# A nanobody against a Streptomyces TlpA family reductase

This site on a Streptomyces TlpA family protein disulfide reductase posed a mixed chemical problem. Small nonpolar side chains on strands and a helix lay beside exposed backbone and charged residues, so a binder had to cover a greasy surface without stranding polar groups. All structures here were computed, and outcomes reflect predictions about the interface, not measured affinities.

Target sequence: MKEGERPPAPDFSGTTLEGRTVHLSDYRGEVVVVNAWASWCGPCRIEAPELKKIQQRWKSRGLQVLGIDHDNNRADALAFQHDHHLGYPSLHDPSGRQALKLPHGLVNPQSLPFTIVVDEDGRIAAAQMGAVTATALRKAVTPLLRAAGKTPAAS

Starting nanobody: QVQLQESGGGLVQAGGSLRLSCAASGHTSSVNAMGWFRQAPGKEREFVGAIRLFGGRTSYADSVKDRFTISRDNAKNTVYLEMNNLKPEDTAVYYCAAKLFIFDDNSNEEDYDYWGQGTQVTVSS

Predicted complex (target, then binder):
Amino acid sequence: MKEGERPPAPDFSGTTLEGRTVHLSDYRGEVVVVNAWASWCGPCRIEAPELKKIQQRWKSRGLQVLGIDHDNNRADALAFQHDHHLGYPSLHDPSGRQALKLPHGLVNPQSLPFTIVVDEDGRIAAAQMGAVTATALRKAVTPLLRAAGKTPAAS
Amino acid sequence: QVQLQESGGGLVQAGGSLRLSCAASGHTSSVNAMGWFRQAPGKEREFVGAIRLFGGRTSYADSVKDRFTISRDNAKNTVYLEMNNLKPEDTAVYYCAAKLFIFDDNSNEEDYDYWGQGTQVTVSS
């Protein structure tokens, strides 16, 4: 992808489900996989293990998964995170305000799940609506990680 | 997990029109764009055009711009390629393709995850 054709990602910011303050800009220098989900979302349950695989393969090697949780009830979101062993932080965003900051026409912000890939410079490089697979995620992130000089854990 | 079936190919006279269809089945809920490529004998496969399934934005190769139109029927998970003012150089096998992640450039063949088997279009002079 041409770098000059990538819109800047909004600086998604807020409190994680565990109460920690996080900004997307904290991850500059890494490829960030931003995933919008909710505990009541069937396809979100299907994709959760695929996101876990990508986080595990690339954790501390130049990639970070950051969730955006749309649940109104934080306890439901924490239970989902625990039950599915999500190994990455999620912002709690019951109002859906974070998704509204995305450029128009990229994804339907009211449809879950969706996934945004943000390059090391904080620009949106790819997007997908619907459940992701580890295979599709690897295809989307590998060129960005390679351009950034990163290598995965042994596959 | 996504199957693509092209149909509508055939023989047509130069200046004529033809509509290709591509029906998607299987796990289509994560398909975010569909495109058309073509390959003439002895040539590399080349981009024809694509459509984003959310919002309907289309893009086309320069060689077919203003002659070809891509449209969709979301109720049937079907994408169409309407080809008008056909020329002998449009003769090729036409392939439907689908991709999960949307990137900046829909013309990059490597970004497409699923492919149909192709349908022949022959334009006689």

Residues are numbered sequentially along each chain, not by an antibody scheme. Each round made a pair of binder substitutions in the parent sequence, meaning the best design up to then.

## The CDR loops and the rim of the site

Round 1 combined S30→L in CDR1 with D104→H in CDR3. The variant's predicted hold on the target was much weaker. Binder S30 had hydrogen-bonded to the backbone of target A131, which leucine's side chain cannot do, and L30 only grazed target M129 and A131. Position 104 moved from target M1 to G4, R6 and P7. The lost bond may have contributed.

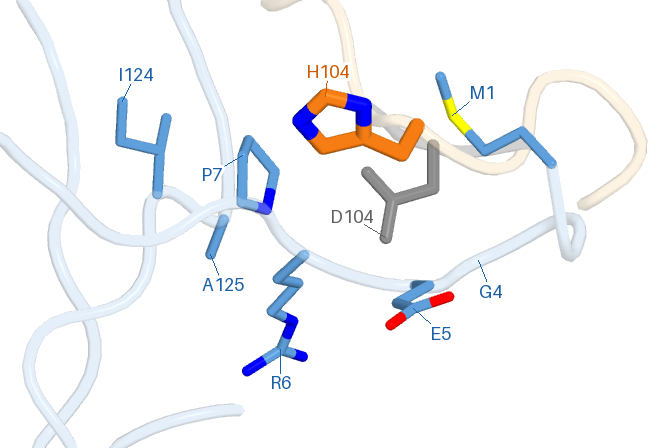
D104→H near target M1, G4, R6 and P7, with the old side chain gray, the new one orange and target residues blue. The close-ups each come from a single predicted structure, whose polar contacts are dashed; some don't hold up in repeat predictions, and the text doesn't count them.

Round 2 paired F54→L in CDR2 with D113→E in CDR3, and the variant behaved in the model as a badly compromised binder. Binder F54 had lain against target G105, V107, N108 and M129, while D113 formed a salt bridge with target K139. No reliable pose emerged, so the smaller hydrophobe and longer acid could not be judged separately.

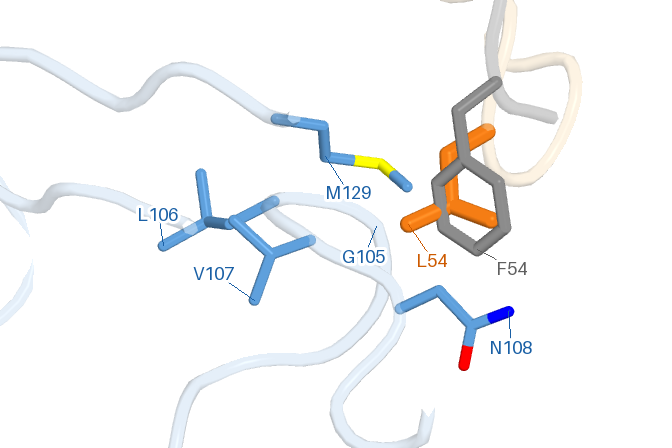
F54→L beside target G105 to N108 and M129.

Round 3 introduced S30→N and I102→V. Against the parent sequence, this variant was predicted to bind tighter. Binder N30 kept the bond to target A131 and added packing on G130, plausibly because its amide reached further while staying polar. In CDR3, V102 preserved the main-chain bond to target A127, and D104 gained one to target A125. Both substitutions were carried forward.

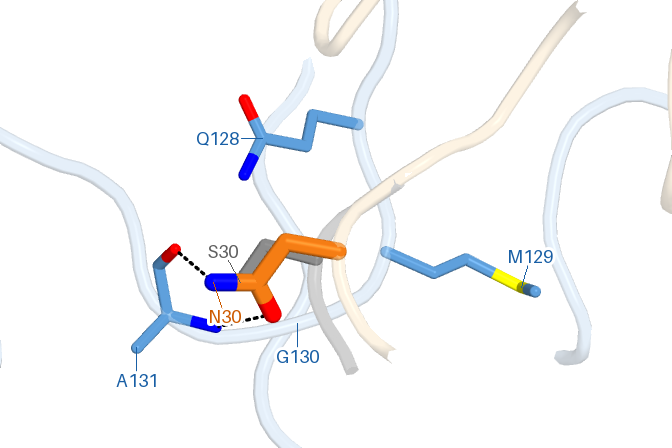
S30→N beside target Q128 to A131.

Round 4 tried N106→Y and D113→Q in CDR3, which were predicted to impair binding severely. Binder N106 had bonded through its backbone to target E3, and glutamine at 113 removed the charge that paired with target K139. The variant could not be placed confidently, leaving the cause open.

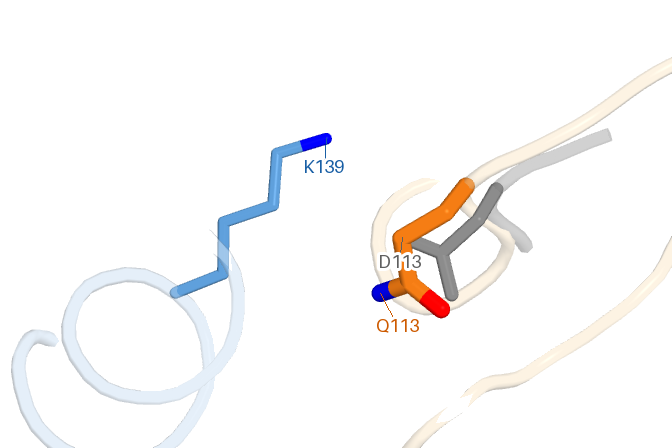
D113→Q beside target K139.

In round 5, with N30→M and D104→T, the modelled interface bound worse. Binder M30 lost the bond to target A131. T104 kept a main-chain bond to target G4, but gave up the one to A125 and the salt bridge that D104 had made with target R6. Either position could account for the decline.

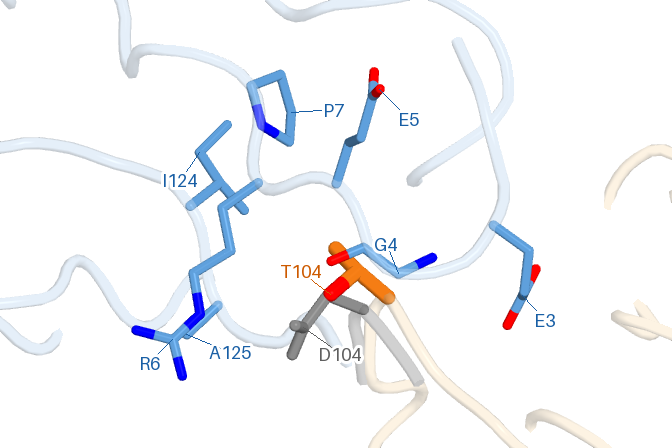
D104→T among target E3 to P7, I124 and A125.

## CDR3 and the nonpolar face

Round 6 made F101→D and Y112→W in CDR3, and the computed call was greatly weakened binding. Binder F101 had nestled among target T115, V117, A126, A127, Q128, V132, A136, L137 and A140, whereas Y112 only brushed target K139. There was no dependable pose, but the cost of burying a carboxylate in such nonpolar surroundings made D101 the likelier cause.

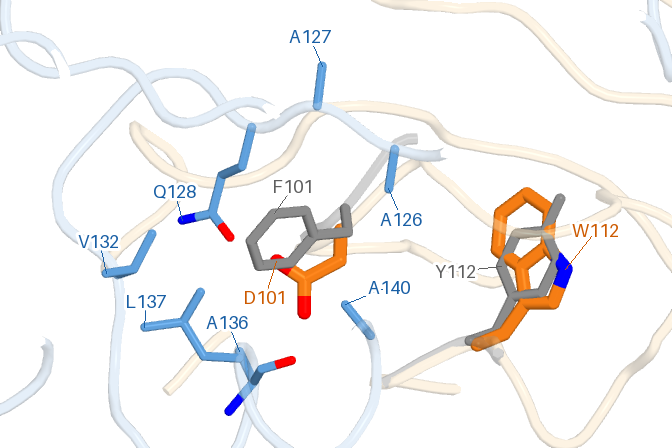
F101→D and Y112→W laid onto the earlier design's pose, with target A126, V132, A136, L137 and A140 among the residues drawn.

Round 7 brought L100→N and F103→W into CDR3, and the predicted hold was essentially unchanged. Binder N100 settled against target A136, which leucine had hardly reached. W103 added target A125 to the phenylalanine's contacts with A126 and A140. Meanwhile, binder R57 lost a hydrogen bond to target M1, and D104 lost its bond to target A125. Gains and losses may have cancelled, and the parent sequence stayed.

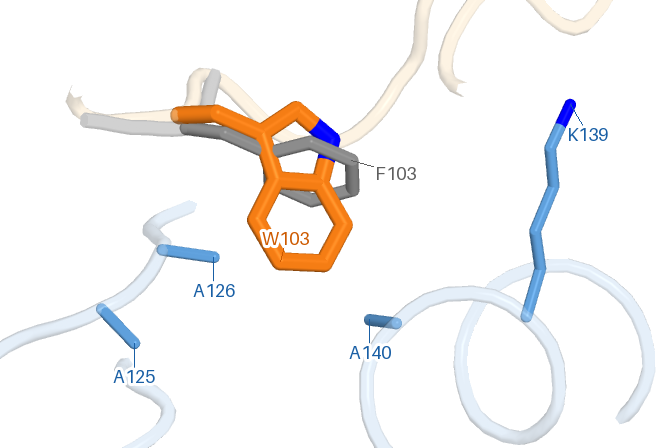
F103→W beside target A125, A126, K139 and A140.

Round 8, N30→D with D105→E, gave a much poorer binder in the model. Binder D30 still bonded to target A131 but no longer packed on G130. In CDR3, D105 had sat near the like-charged target E3, and E105 made no lasting contact. These modest changes did not explain so large a drop.

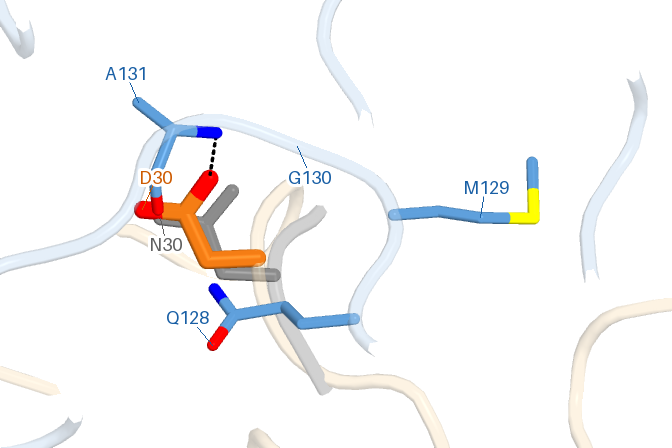
N30→D beside target Q128 to A131.

Round 9 tested F103→L and E110→L, both in CDR3. Relative to the parent sequence, predicted binding was weaker. Binder L103 touched target A125 and A126 but not A140, and R57 again lost its bond to target M1. L110 retained the backbone bond to target K139. Since both aromatic residues at 103 had reached A140, a ring may span this surface better.

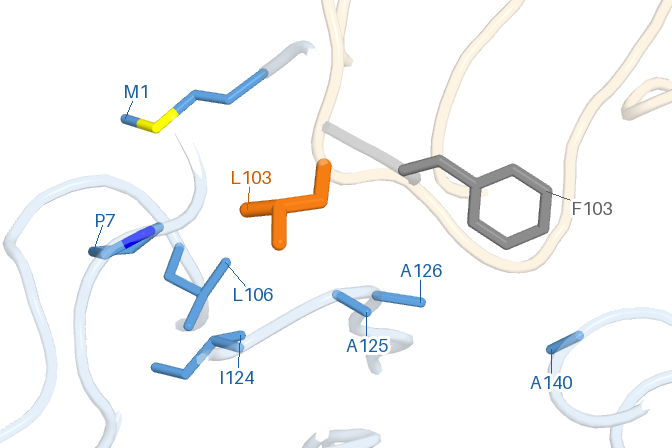
F103→L near target A125, A126 and A140.

Round 10 combined V102→I and D104→P, which were predicted to make little difference to binding. Binder I102 kept the main-chain bond to target A127 and added packing there. P104 lay against target G4, E5 and R6 and still bonded to the G4 backbone, but lacked the R6 salt bridge and the A125 bond. The acid thus appeared dispensable in this pairing, which was not kept.

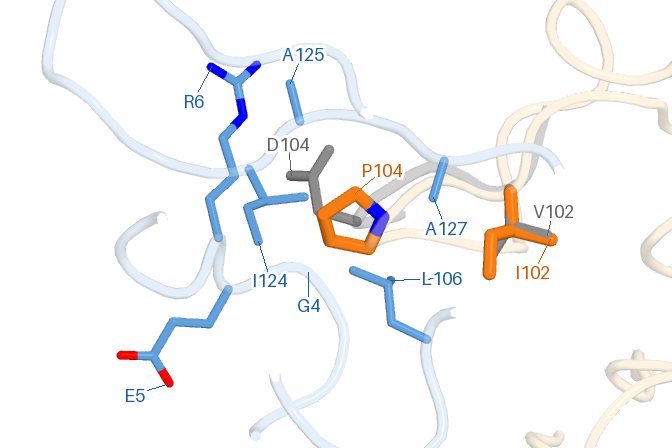
D104→P and V102→I with target G4, E5, R6, A125 and A127.

## The target's loops and N-terminal segment

With N30→Y and D104→M in round 11, the interface was computed to bind worse. Binder Y30 rested on target G130 and A131 without the hydrogen bond. M104 spread over target G4 to P7, L106 and A125 but could not pair with R6, and binder R57 traded its bond to target M1 for a salt bridge with E3. Broader packing apparently did not repay the lost polar interactions.

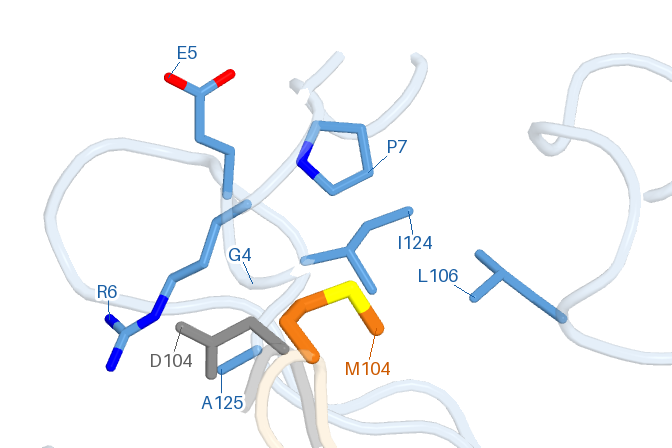
D104→M among target G4 to P7, L106 and A125.

Round 12 made N30→W and F54→N, and the prediction was for sharply weakened binding. Binder N30 had bonded to target A131, and F54 had covered target G105 to N108 and M129. A bulky ring replaced the amide and an amide replaced the ring, so both sites were plausibly mismatched, though no trustworthy pose was available to check.

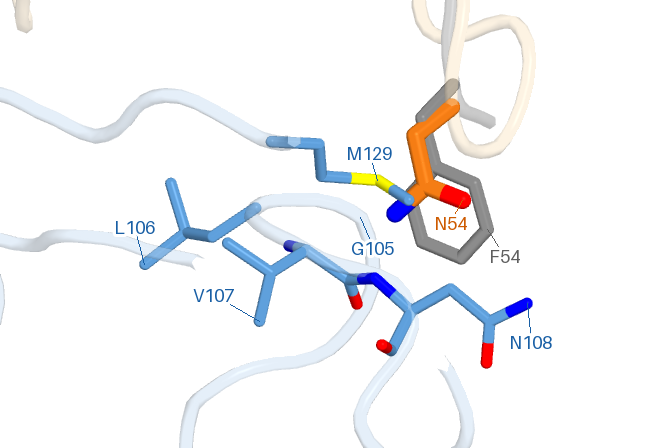
F54→N beside target G105 to N108 and M129.

In round 13, F54→W with F101→L left the predicted hold far weaker. Again no pose was convincing. Both binder residues stayed hydrophobic, so shape may have mattered: tryptophan could crowd the target loop around V107, and leucine could underfill the hollow by target V117 and L137.

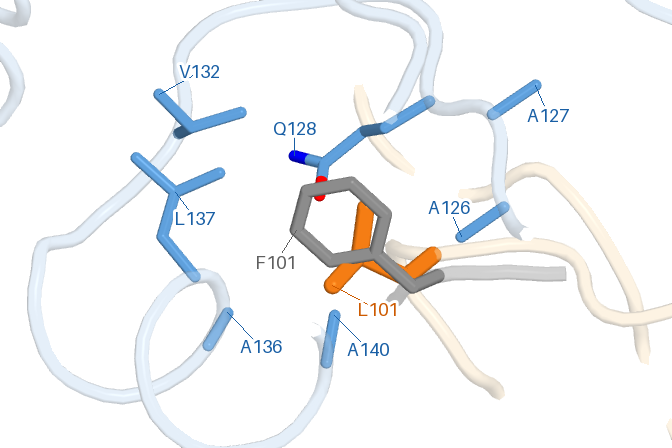
F101→L near target A126, V132, A136, L137 and A140.

Round 14 joined L100→N with D104→P, and the variant behaved as an improved binder in the model. Binder N100 again packed on target A136. P104 rested on target G4, E5 and R6 without aspartate's main-chain bonds or salt bridge, and binder D105 no longer sat close to the like-charged target E3. Less repulsion or a stiffer loop may have helped. Each substitution had earlier appeared in a neutral pair, so neither could be credited alone. Both entered the parent sequence.

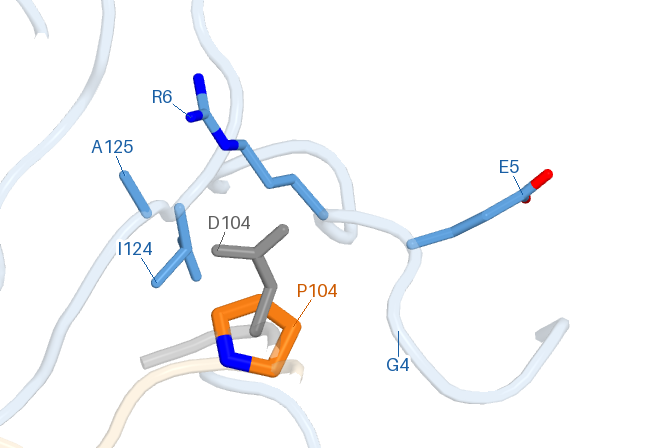
D104→P beside target G4, E5, R6, I124 and A125.

Round 15 tried N32→Q in CDR1 and E110→W. Compared with the parent sequence, the variant was expected to bind far more weakly. Binder N32 had packed on target Q128 and M129 and bonded to the M129 backbone, while E110 had made a backbone bond to target K139. A longer amide might overshoot its partner, but without a credible pose the tryptophan was equally suspect.

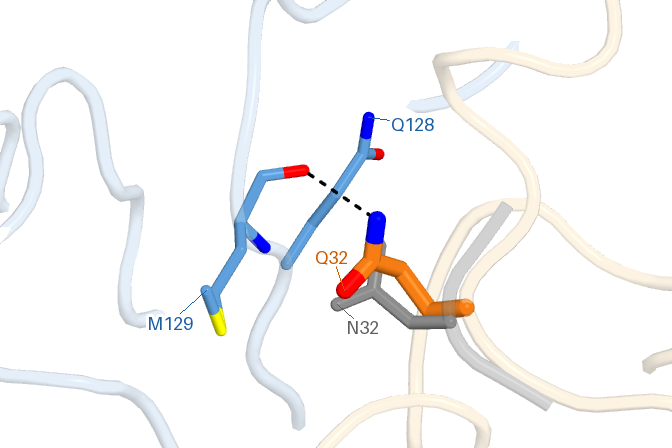
N32→Q beside target Q128 and M129.

Round 16 made R52→L in CDR2 and P104→R, which probably impaired binding according to the model. Binder R52 had skimmed target G105, and L52 found no stable contact. R104 packed on target M1 and E5 and bonded to the E5 backbone, but left G4 and R6. Its positive charge may have been unwelcome near R6.

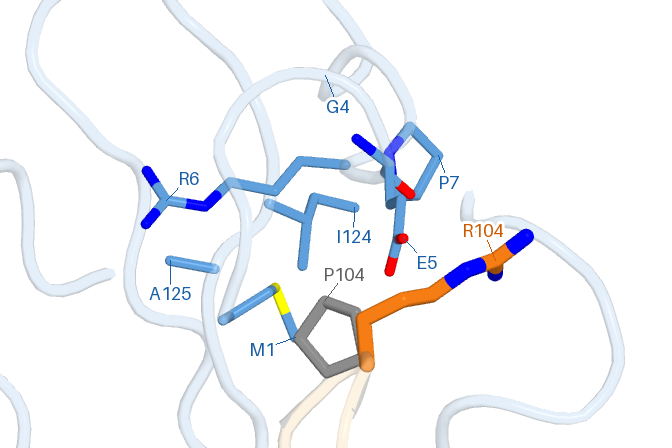
P104→R near target M1, G4, E5 and R6.

For P104→E with D105→T in round 17, the modelled interface bound better. Binder E104 restored the main-chain bond to target G4 and the salt bridge with R6. T105 lightly touched target E3 and G4, and binder N106 regained its backbone bond to E3. The pair plausibly put negative charge beside R6 while removing it from near E3. Both substitutions were kept.

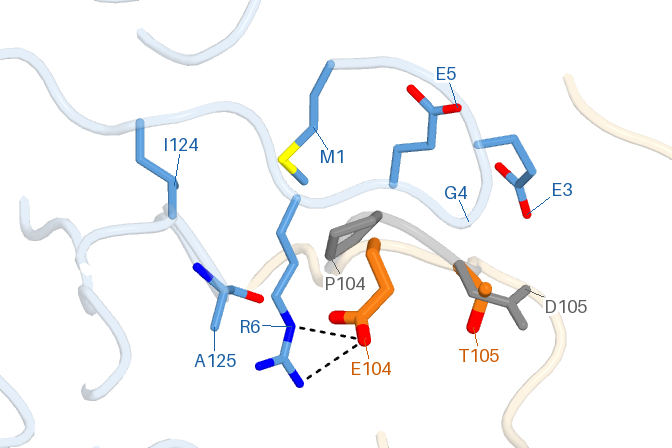
P104→E and D105→T with target E3, G4, E5 and R6.

Round 18 paired F54→L with K99→L in CDR3, and the computed call was much weaker binding. Binder L54 still met target G105, V107 and M129 but lost L106 and N108. Position 99 had no steady target contact before or after, yet binder E104 lost its G4 bond and its hold on R6. Reduced coverage at 54 or an indirect shift in CDR3 could have been responsible.

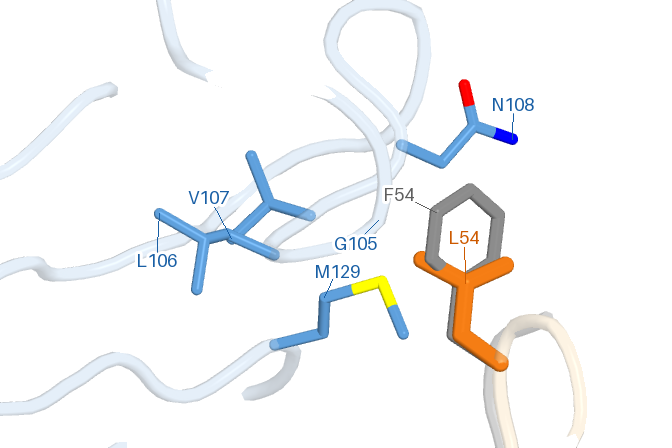
F54→L against target G105 to N108 and M129.

## The whole interface

The best design came from round 17 and differed from the start by S30→N, L100→N, I102→V, D104→E and D105→T. It was predicted to bind far better than the starting nanobody, with a confidently modelled interface.

Final sequence: QVQLQESGGGLVQAGGSLRLSCAASGHTSNVNAMGWFRQAPGKEREFVGAIRLFGGRTSYADSVKDRFTISRDNAKNTVYLEMNNLKPEDTAVYYCAAKNFVFETNSNEEDYDYWGQGTQVTVSS

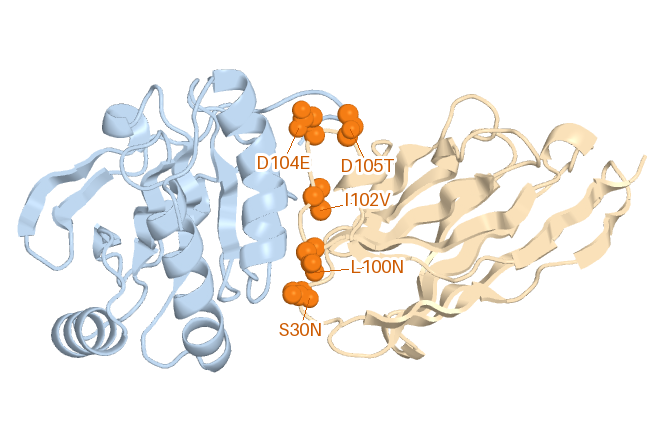
The final complex, with the target pale blue, the binder pale orange and side chains that differ from the start as orange spheres.

The predictions favored a phenylalanine core, with binder F101 in the hollow around target V117 and L137 and F54 across target G105 to N108 and M129. Every variant replacing either fared far worse, though always alongside another substitution. Binder 103 suited an aromatic ring reaching target A140, and 102 took valine or isoleucine while its backbone bonded to target A127.

At the rim, they favored compact neutral amides: binder N30 and N32 bonding to the backbone of target A131 and M129, and N100 against target A136. Glutamate at binder 104 beside a neutral 105 best matched target R6 and E3, although proline at 104 was also accommodated. Binder 110 to 112 held target K139 through backbone bonds, with D113 supplying the countercharge. The predictions argued against bulky or acidic residues at binder 30, charge at 101, a positive residue at 104, and trading polar bonds at the rim for extra hydrophobic contact.